# Fitting a nanobody to an anti-anti-sigma factor

What is the target? It is an anti-anti-sigma factor from the bacterium Actinomadura, and the sequence used here may be one domain of it. Proteins of this family help control which genes bacteria transcribe, by binding anti-sigma factors.

Target sequence: MTTGPVLEEQLGQAAELARAAVLVDLAAVEFLDAGGLRVLVRWHLALTRQGVPLVLCGATGRATRAMQITGLDQVLYVRPDIEQAMHWLDHG

What is the binder? It is a nanobody, a single antibody domain that usually grips its target through three loops, called CDR1, CDR2 and CDR3. Residues are numbered sequentially along each chain as shown, not by an antibody scheme.

Starting sequence: QVQLQESGGGLVQAGGSLRLSCAASGSDVSLFKMTWYRQAPGKQREWVATMLPGGNTRYASSVEGRFTLSRDNAKNTVYLQMNSLKPEDTAVYYCNLERSFTDYWGQGTQVTVSS

How does the starting design sit? In the model, CDR1 lays Leu31 against the target's Leu45 and Thr48, and Phe32 against its Val75 and Tyr77. Lys33 reaches the stretch near the target's C-terminus, where its side chain hydrogen-bonds to the backbone of Trp88 and His91. CDR2 covers the same stretch with Leu52, Pro53 and Arg58, while Asn56 reaches the backbone of Gly51. CDR3 runs along Gln74 to Val78 with Glu98, Arg99 and Ser100, and Phe101 rests on Asp73. From the framework, Trp47 covers His91 and Gly92.

How far can all this be trusted? Every structure and every binding outcome here is a computer prediction; nothing has been measured in a laboratory.

Each step below is compared with the parent sequence, meaning the best design so far.

## 1. Ser30 and Pro53

What is the best estimate for asparagine in place of Ser30 (CDR1) together with tyrosine in place of Pro53 (CDR2): stronger, weaker or unchanged binding? In the parent sequence, Ser30 only grazes the target's Thr48, while the binder's Pro53 lies against Tyr77 and Trp88.

Weaker, by this prediction, so the parent sequence stays as it is. The model offers no reliable placement for either new side chain. One possible reason is size, since both replacements are bulkier than what they replace, but the pair cannot be separated.

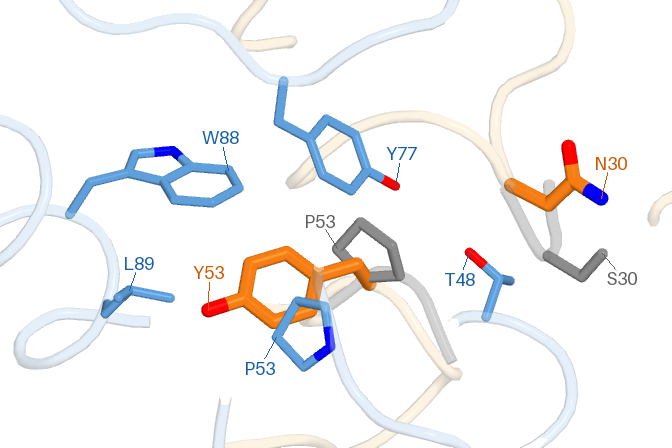
Close-up of asparagine in place of Ser30 and tyrosine in place of Pro53, old side chains in gray and new ones in orange, with the target's Thr48, Pro53, Tyr77, Trp88 and Leu89 in blue. Here and below, any dashes link polar atoms that lie close in one sampled model; some don't hold up in repeat predictions, and the text doesn't count them.

## 2. Phe32 and Lys33

Would tyrosine in place of Phe32 plus histidine in place of Lys33, both in CDR1, make a stronger or a weaker candidate? Phe32 packs against the target's Val75 and Tyr77. Lys33 does more: its backbone hydrogen-bonds to Tyr77, its side chain bonds to the backbone of Trp88 and His91, and it also packs on Tyr77 and Trp88.

Weaker, the prediction says, and neither substitution is kept. Neither new residue can be placed with confidence. Histidine is shorter than lysine and mostly uncharged at neutral pH, which may cost some of those contacts, though tyrosine could share the blame.

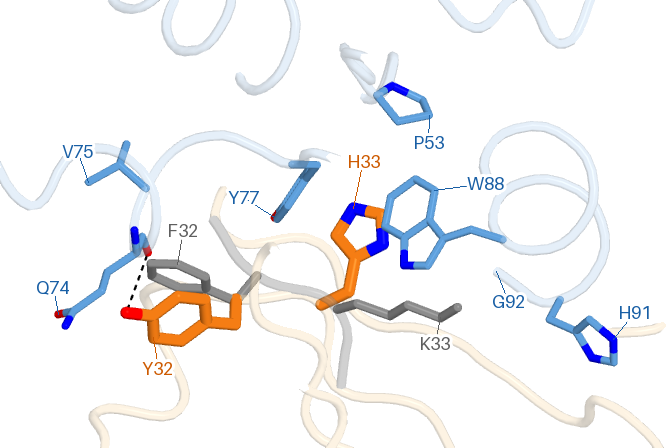
Close-up of tyrosine in place of Phe32 and histidine in place of Lys33, with the target's Pro53, Gln74, Val75, Tyr77, Trp88, His91 and Gly92.

## 3. Lys33 alone

True or false: phenylalanine in place of Lys33 is predicted to outperform the parent sequence. The lysine is the same one as before, bonded to the backbone of Trp88 and His91 and packed between Tyr77 and Trp88.

False; it is expected to underperform, and lysine stays. The variant's own contacts cannot be read from the model. Phenylalanine could in principle stack on aromatic neighbors, but its side chain cannot hydrogen-bond to the target's backbone, and that is the likely loss.

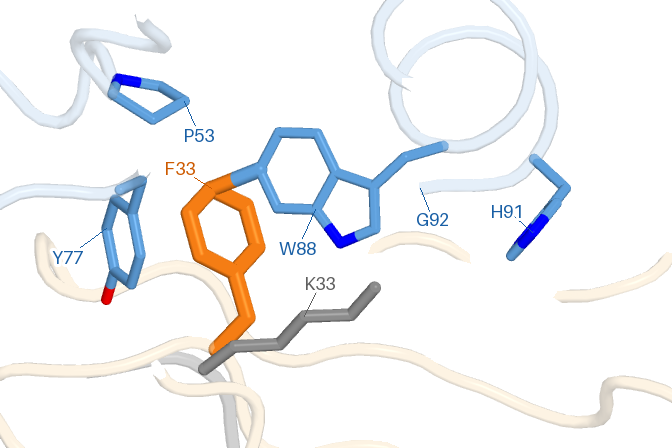
Close-up of phenylalanine in place of Lys33, with the target's Pro53, Tyr77, Trp88, His91 and Gly92.

## 4. Gly54

Would glutamine in place of Gly54, in CDR2, strengthen the predicted grip on the target? The glycine has no side chain and makes only slight contact with the target's Thr48 and Gly51.

No, the grip is modelled as weaker, and the glycine remains. How the glutamine would sit is unclear. A plausible reading is that a long polar side chain is hard to fit where there was none before.

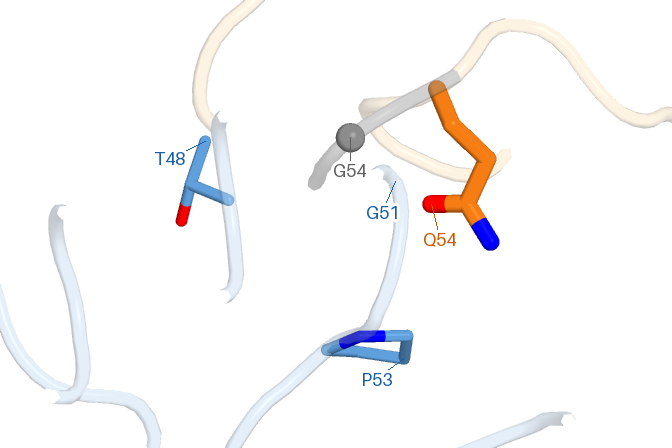
Close-up of glutamine in place of Gly54, with the target's Thr48, Gly51 and Pro53.

## 5. Leu52

Is predicted binding enhanced by valine in place of Leu52, in CDR2? The leucine packs on the target's Leu89, one greasy side chain against another.

No, it is diminished, and leucine is retained. The model settles on no dependable position for the valine. Valine is just as greasy but shorter, so it may fill the space beside Leu89 less well.

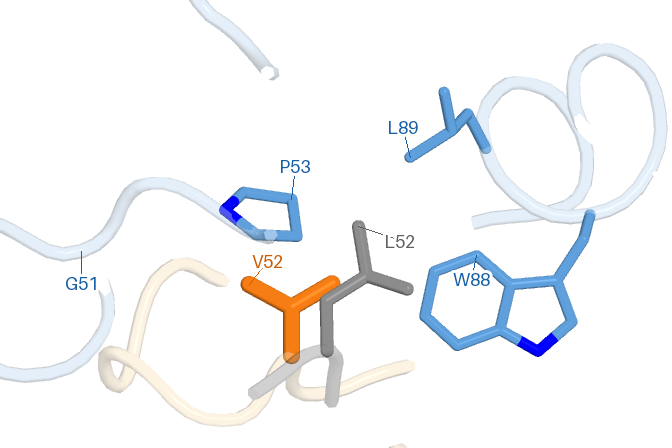
Close-up of valine in place of Leu52, with the target's Gly51, Pro53, Trp88 and Leu89.

## 6. Arg58

After asparagine replaces Arg58, near the end of CDR2, does predicted binding go down? The arginine's side chain hydrogen-bonds to the backbone of the target's Leu89.

Yes, it goes down, and the arginine stays in place. The asparagine's position is too uncertain to interpret. Asparagine can still form hydrogen bonds, but it is much shorter and carries no charge, so reach is one likely problem.

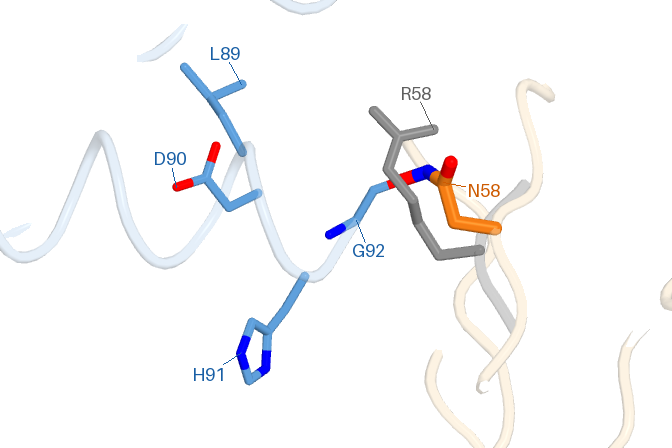
Close-up of asparagine in place of Arg58, with the target's Leu89, Asp90, His91 and Gly92.

## 7. Ser100

What is the best estimate for threonine in place of Ser100, in CDR3: does it strengthen, weaken or preserve binding? The serine's side chain hydrogen-bonds to the backbone of the target's Val78.

It strengthens binding, and by a large margin in the prediction. Thr100 joins the parent sequence. Its side chain now bonds to the backbone of both Leu76 and Val78. Elsewhere, the backbone of Leu31 gains a hydrogen bond to His44 and Arg58 forms a salt bridge with Asp90, while Asn56 loses its bond to Gly51. Threonine keeps serine's hydroxyl and adds a methyl group, which may hold this part of the loop more snugly against the strand.

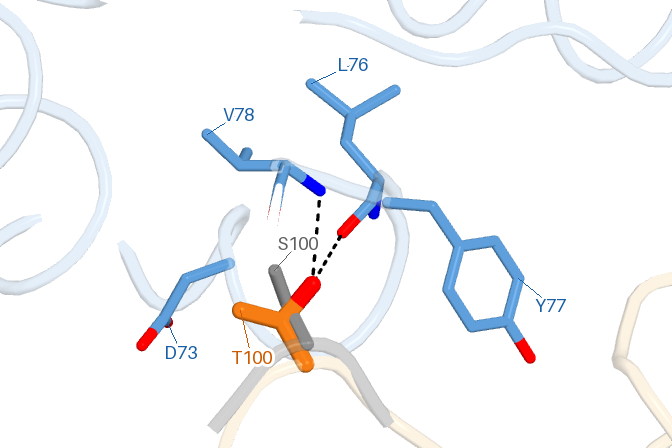
Close-up of threonine in place of Ser100, with the target's Asp73, Leu76, Tyr77 and Val78.

## 8. Arg99

Would glutamine in place of Arg99, next door in CDR3, be a stronger or a weaker candidate than the new parent sequence? The arginine packs on the target's Gln74, and its side chain hydrogen-bonds to that residue's backbone.

Much weaker, it is predicted, so the arginine stays. No trustworthy pose emerges for the glutamine. It is polar too, but shorter and uncharged, and it probably cannot cover Gln74 in the same way.

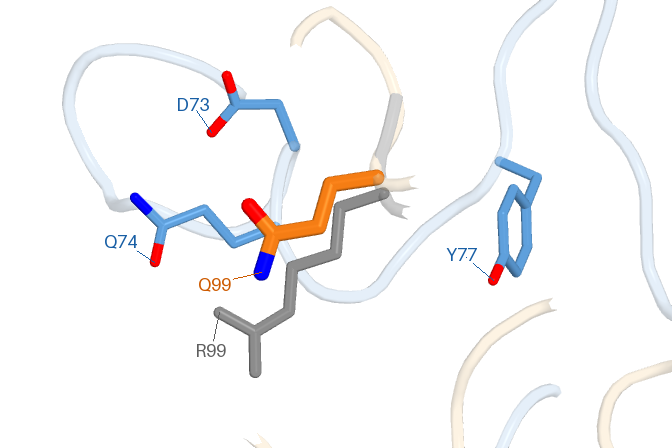
Close-up of glutamine in place of Arg99, with the target's Asp73, Gln74 and Tyr77.

## 9. Glu98

True or false: aspartate in place of Glu98, also in CDR3, is predicted to outperform the parent sequence. The glutamate's backbone hydrogen-bonds to the target's Tyr77, its side chain bonds to Trp88, and it packs on Tyr77.

False; it is expected to do worse, and glutamate is kept. Yet the aspartate is modelled with the very same contacts, so they do not explain the result. Aspartate has the same charge on a shorter side chain, and a less comfortable fit is only a guess.

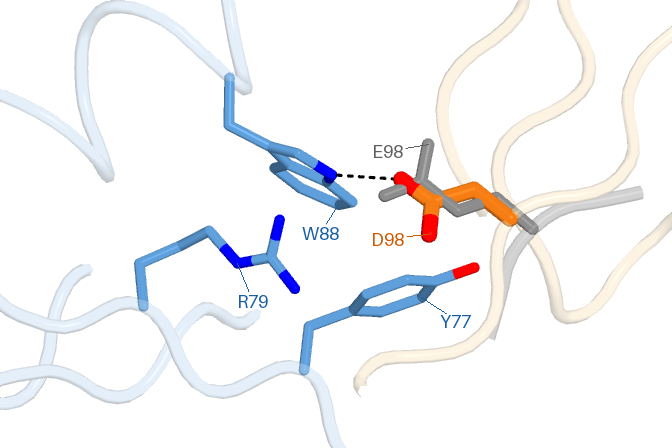
Close-up of aspartate in place of Glu98, with the target's Tyr77, Arg79 and Trp88.

## 10. Phe32 alone

Would valine in place of Phe32, in CDR1, strengthen the predicted hold on the target? The phenylalanine packs its ring on the target's Val75 and Tyr77.

Yes, the hold is predicted to be stronger, and Val32 enters the parent sequence beside Thr100. This is surprising at first sight, because the valine merely brushes Tyr77. The one gain is at Leu52, which now also packs on Trp88. The contacts explain little here, but they do suggest that a large aromatic ring is not needed at this position.

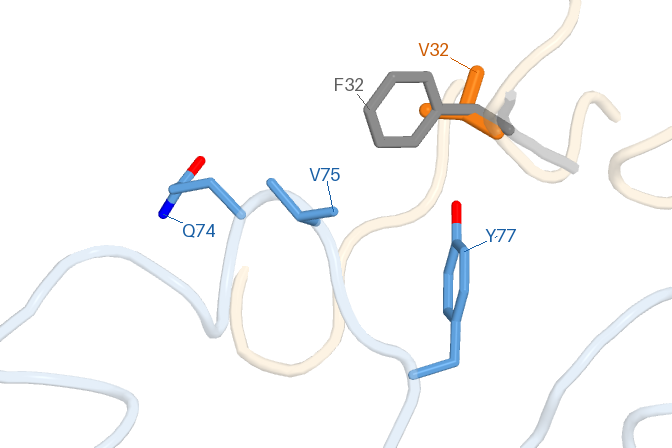
Close-up of valine in place of Phe32, with the target's Gln74, Val75 and Tyr77.

## 11. Leu31

Is predicted binding enhanced by isoleucine in place of Leu31, in CDR1? The leucine packs on Leu45 and Thr48, both on a helix of the target.

No, it is essentially unaltered, and the parent sequence keeps leucine. The isoleucine packs on the same two residues, its backbone hydrogen-bonds to His44, and the binder's Pro53 now touches His44 as well. The two side chains are equal in size and equally greasy, which fits a tie.

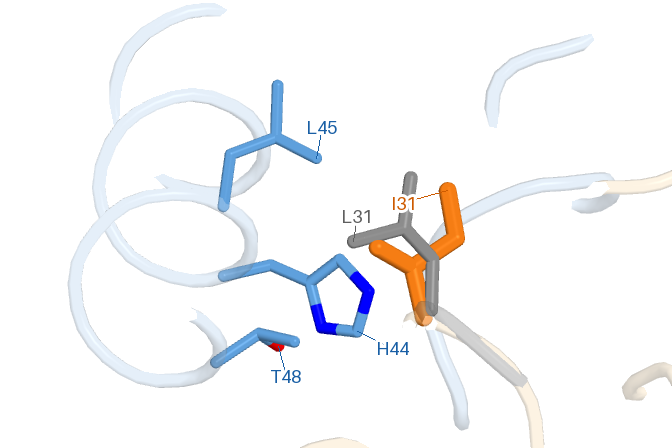
Close-up of isoleucine in place of Leu31, with the target's His44, Leu45 and Thr48.

## 12. Lys33 to histidine, without a partner

After histidine replaces Lys33 on its own, does predicted binding go down? In the current parent sequence the lysine packs on the target's Tyr77, Trp88 and Gly92. It also keeps its backbone bond to Tyr77 and its side-chain bonds to the backbone of Trp88 and His91.

Yes, it goes down a long way, and lysine remains. The histidine has no well-defined pose. With no second substitution to confuse matters, the likely cause is the loss of lysine's length and charge.

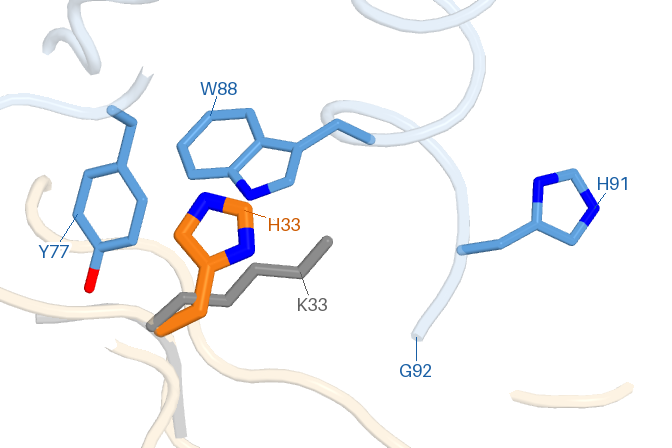
Close-up of histidine in place of Lys33, laid onto the earlier design's pose, with the target's Tyr77, Trp88, His91 and Gly92.

## 13. Val32 and Thr35

What is the best estimate for glutamine in place of Val32 combined with asparagine in place of Thr35, both in CDR1? The valine barely meets the target's Tyr77, and the threonine barely meets Gly92.

Stronger binding, by this prediction, and both substitutions are carried forward. The side chain of Gln32 now hydrogen-bonds to the backbone of Gln74. Asn35 still only grazes Gly92, but Thr50 gains a side-chain bond to that residue's backbone. Some contacts disappear: Lys33 no longer packs on Gly92, Glu98 loses its bond to Trp88, and Arg99 loses one to Gln74. A polar side chain finding a backbone partner may account for part of the gain, but the two substitutions are not tested apart.

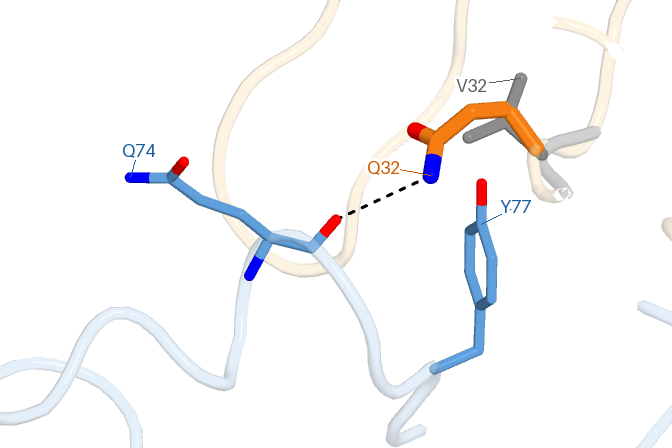
Close-up of glutamine in place of Val32, with the target's Gln74 and Tyr77.

## 14. Lys33 to histidine, in the new parent

Does the changed surrounding alter the answer, making histidine in place of Lys33 a stronger candidate now, or still a weaker one? The lysine packs on the target's Tyr77 and Trp88 and holds the same backbone hydrogen bonds as before.

Far weaker, according to the prediction, and lysine stays once more. Again the histidine cannot be placed reliably. Gln32 and Asn35 do not appear to compensate for what a shorter, mostly neutral side chain gives up.

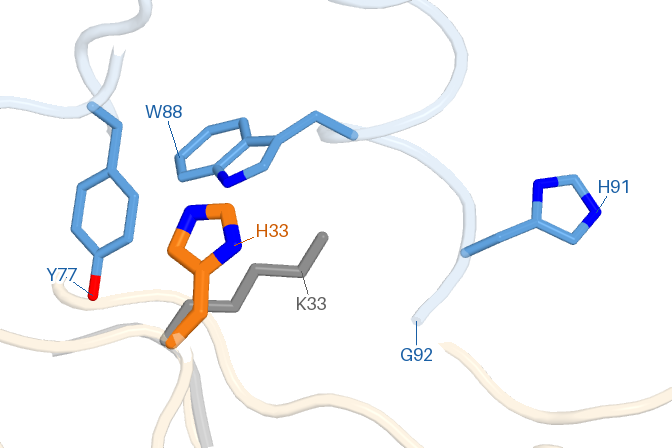
Close-up of histidine in place of Lys33, laid onto the earlier design's pose, with the target's Tyr77, Trp88, His91 and Gly92.

## 15. Lys33 and Leu52

True or false: methionine in place of Lys33 together with glycine in place of Leu52 is predicted to outperform the parent sequence. The lysine holds its usual contacts, and the leucine now packs on the target's Pro53, Trp88 and Leu89.

False; the pair is expected to fall far behind, and neither is kept. The model is unsure where either residue goes. Methionine has length but no charge, and glycine has no side chain to pack with, so both probably cost something. How much each costs is unknown.

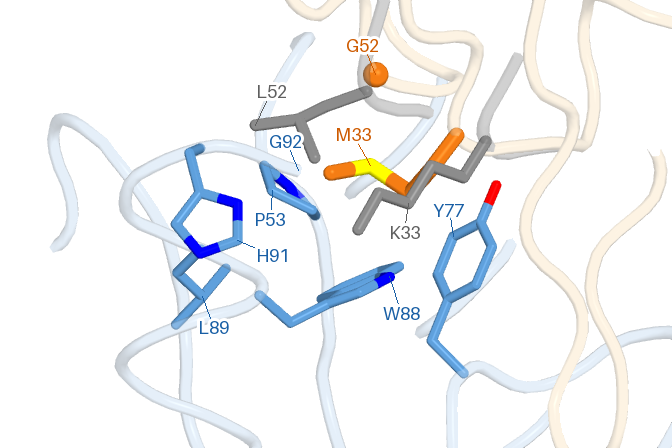
Close-up of methionine in place of Lys33 and glycine in place of Leu52, with the target's Pro53, Tyr77, Trp88, Leu89, His91 and Gly92.

## 16. Arg58 to valine

Would valine in place of Arg58 strengthen the predicted grip? The arginine now does several jobs: its side chain bonds to the backbone of Leu89, and it packs on Asp90 and forms a salt bridge with it.

No, the grip is predicted to weaken greatly, and the arginine stays. The valine still packs on Asp90, but the salt bridge and the hydrogen bond are gone. Nearby, Tyr37 no longer packs on Gly92 and Thr50 loses its bond there. A greasy, neutral side chain is a poor partner for a negative aspartate, which is the likely reason.

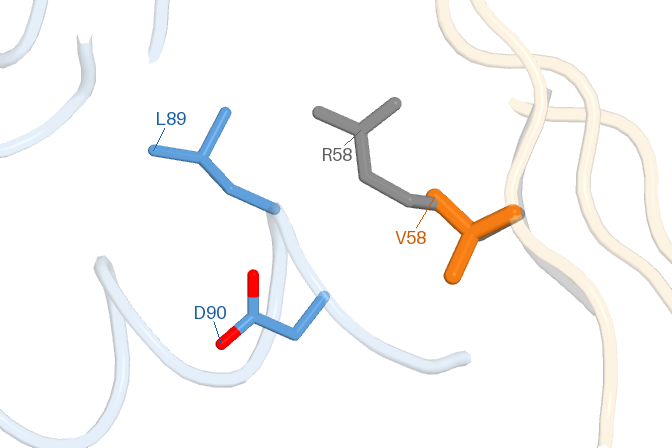
Close-up of valine in place of Arg58, with the target's Leu89 and Asp90.

## 17. Leu52 to tyrosine

Is predicted binding enhanced by tyrosine in place of Leu52? The leucine packs on the target's Pro53, Trp88 and Leu89.

No, it is diminished, and leucine is retained. On paper the tyrosine looks generous: it packs on the same three residues and its side chain hydrogen-bonds to the backbone of Trp88, Leu89 and His91. Tyr37 and Asn56 also gain bonds, to the backbone of Gly92 and Gly51, and Glu98 packs on Tyr77. Against this, Tyr37 stops packing on Gly92 and the binder's Pro53 stops packing on Trp88. The contacts do not explain the drop; tyrosine's greater bulk may disturb its neighbors.

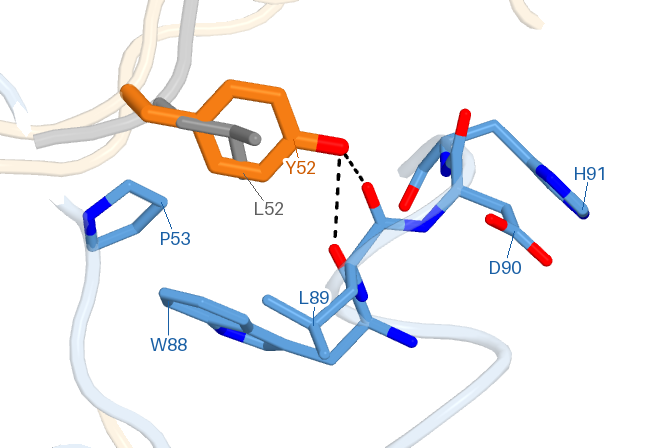
Close-up of tyrosine in place of Leu52, with the target's Pro53, Trp88, Leu89, Asp90 and His91.

## 18. Leu52 to aspartate

After aspartate replaces Leu52, does predicted binding go down? The leucine is the same one, sitting against Pro53, Trp88 and Leu89 of the target.

Yes, and steeply, so leucine stays. The aspartate's pose is not dependable. Placing a negative charge against a largely greasy patch is unfavorable, and that is probably the trouble.

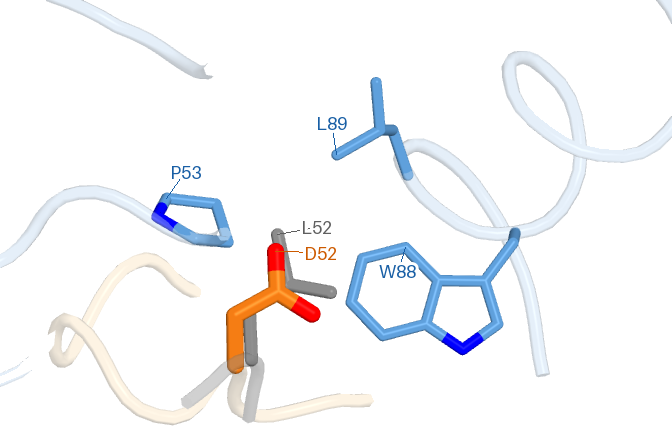
Close-up of aspartate in place of Leu52, laid onto the earlier design's pose, with the target's Pro53, Trp88 and Leu89.

## 19. Arg58 to tyrosine

What is the best estimate for tyrosine in place of Arg58? The arginine still pairs with Asp90 and bonds to the backbone of Leu89.

Much weaker binding, by this prediction, and the arginine is kept. The tyrosine has no clear position in the model. It is large and can hydrogen-bond, but it lacks the positive charge that Asp90 appears to favor.

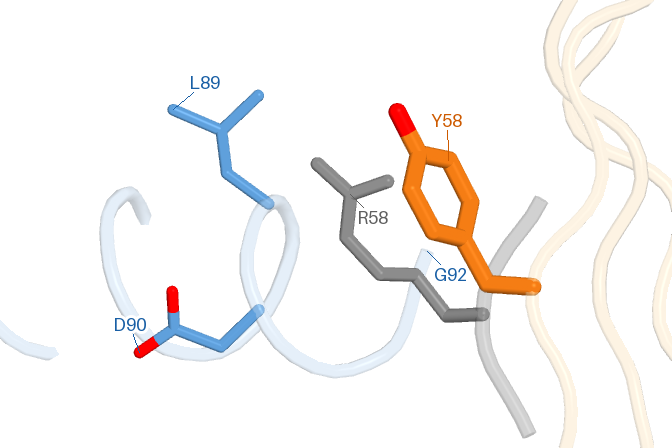
Close-up of tyrosine in place of Arg58, with the target's Leu89, Asp90 and Gly92.

## Which design comes out ahead?

The best design overall is the parent sequence left standing after step 13. It differs from the start at three positions: Gln32, Asn35 and Thr100. It is predicted to bind far better than the starting design, and its modelled interface is confident.

Final sequence: QVQLQESGGGLVQAGGSLRLSCAASGSDVSLQKMNWYRQAPGKQREWVATMLPGGNTRYASSVEGRFTLSRDNAKNTVYLQMNSLKPEDTAVYYCNLERTFTDYWGQGTQVTVSS

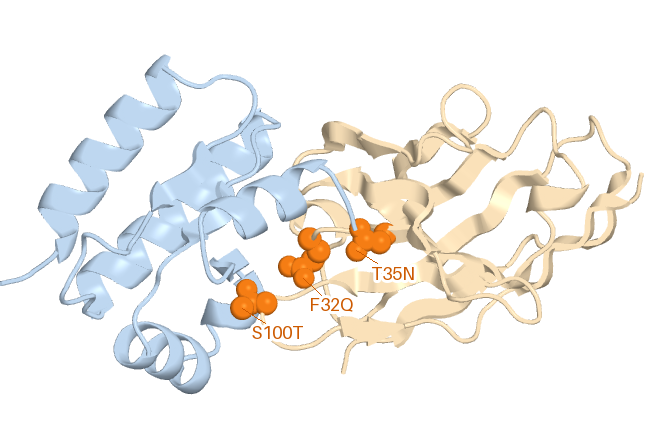
The whole final complex, with the target in pale blue, the binder in pale orange and the side chains that differ from the start as orange spheres.

## What does this target want from a binder?

Where is the interface carried? Mostly on two stretches of the target, Gln74 to Val78 and Trp88 to Gly92, with a smaller contribution from the helix around His44 to Thr48.

What suits Trp88 to Gly92? The predictions favor a long, positively charged side chain at positions 33 and 58. Histidine and phenylalanine are predicted to lose ground at 33, as are asparagine, valine and tyrosine at 58. Methionine at 33 also fares badly, though only alongside a second change. Between them, position 52 favors leucine: valine, tyrosine and aspartate all do worse there, so neither greasiness nor extra hydrogen bonds are enough alone.

What suits Gln74 to Val78? CDR3 does best with arginine at 99, glutamate at 98 and threonine at 100, the last giving a large predicted gain. At position 32 an aromatic ring is unnecessary; valine improves on it, and glutamine does better still, though it arrives together with Asn35.

What is the helix less strict about? At position 31, leucine and isoleucine are predicted to be equivalent.

What should be avoided? The predictions speak against a negative charge at 52, loss of positive charge at 33 or 58, and a long side chain at Gly54. Tyrosine at 53 is doubtful too, but it is tried only together with a change at Ser30. Tyr37, Trp47, Thr50 and Phe101 also touch the target in the final model, but none is varied, so their importance remains open.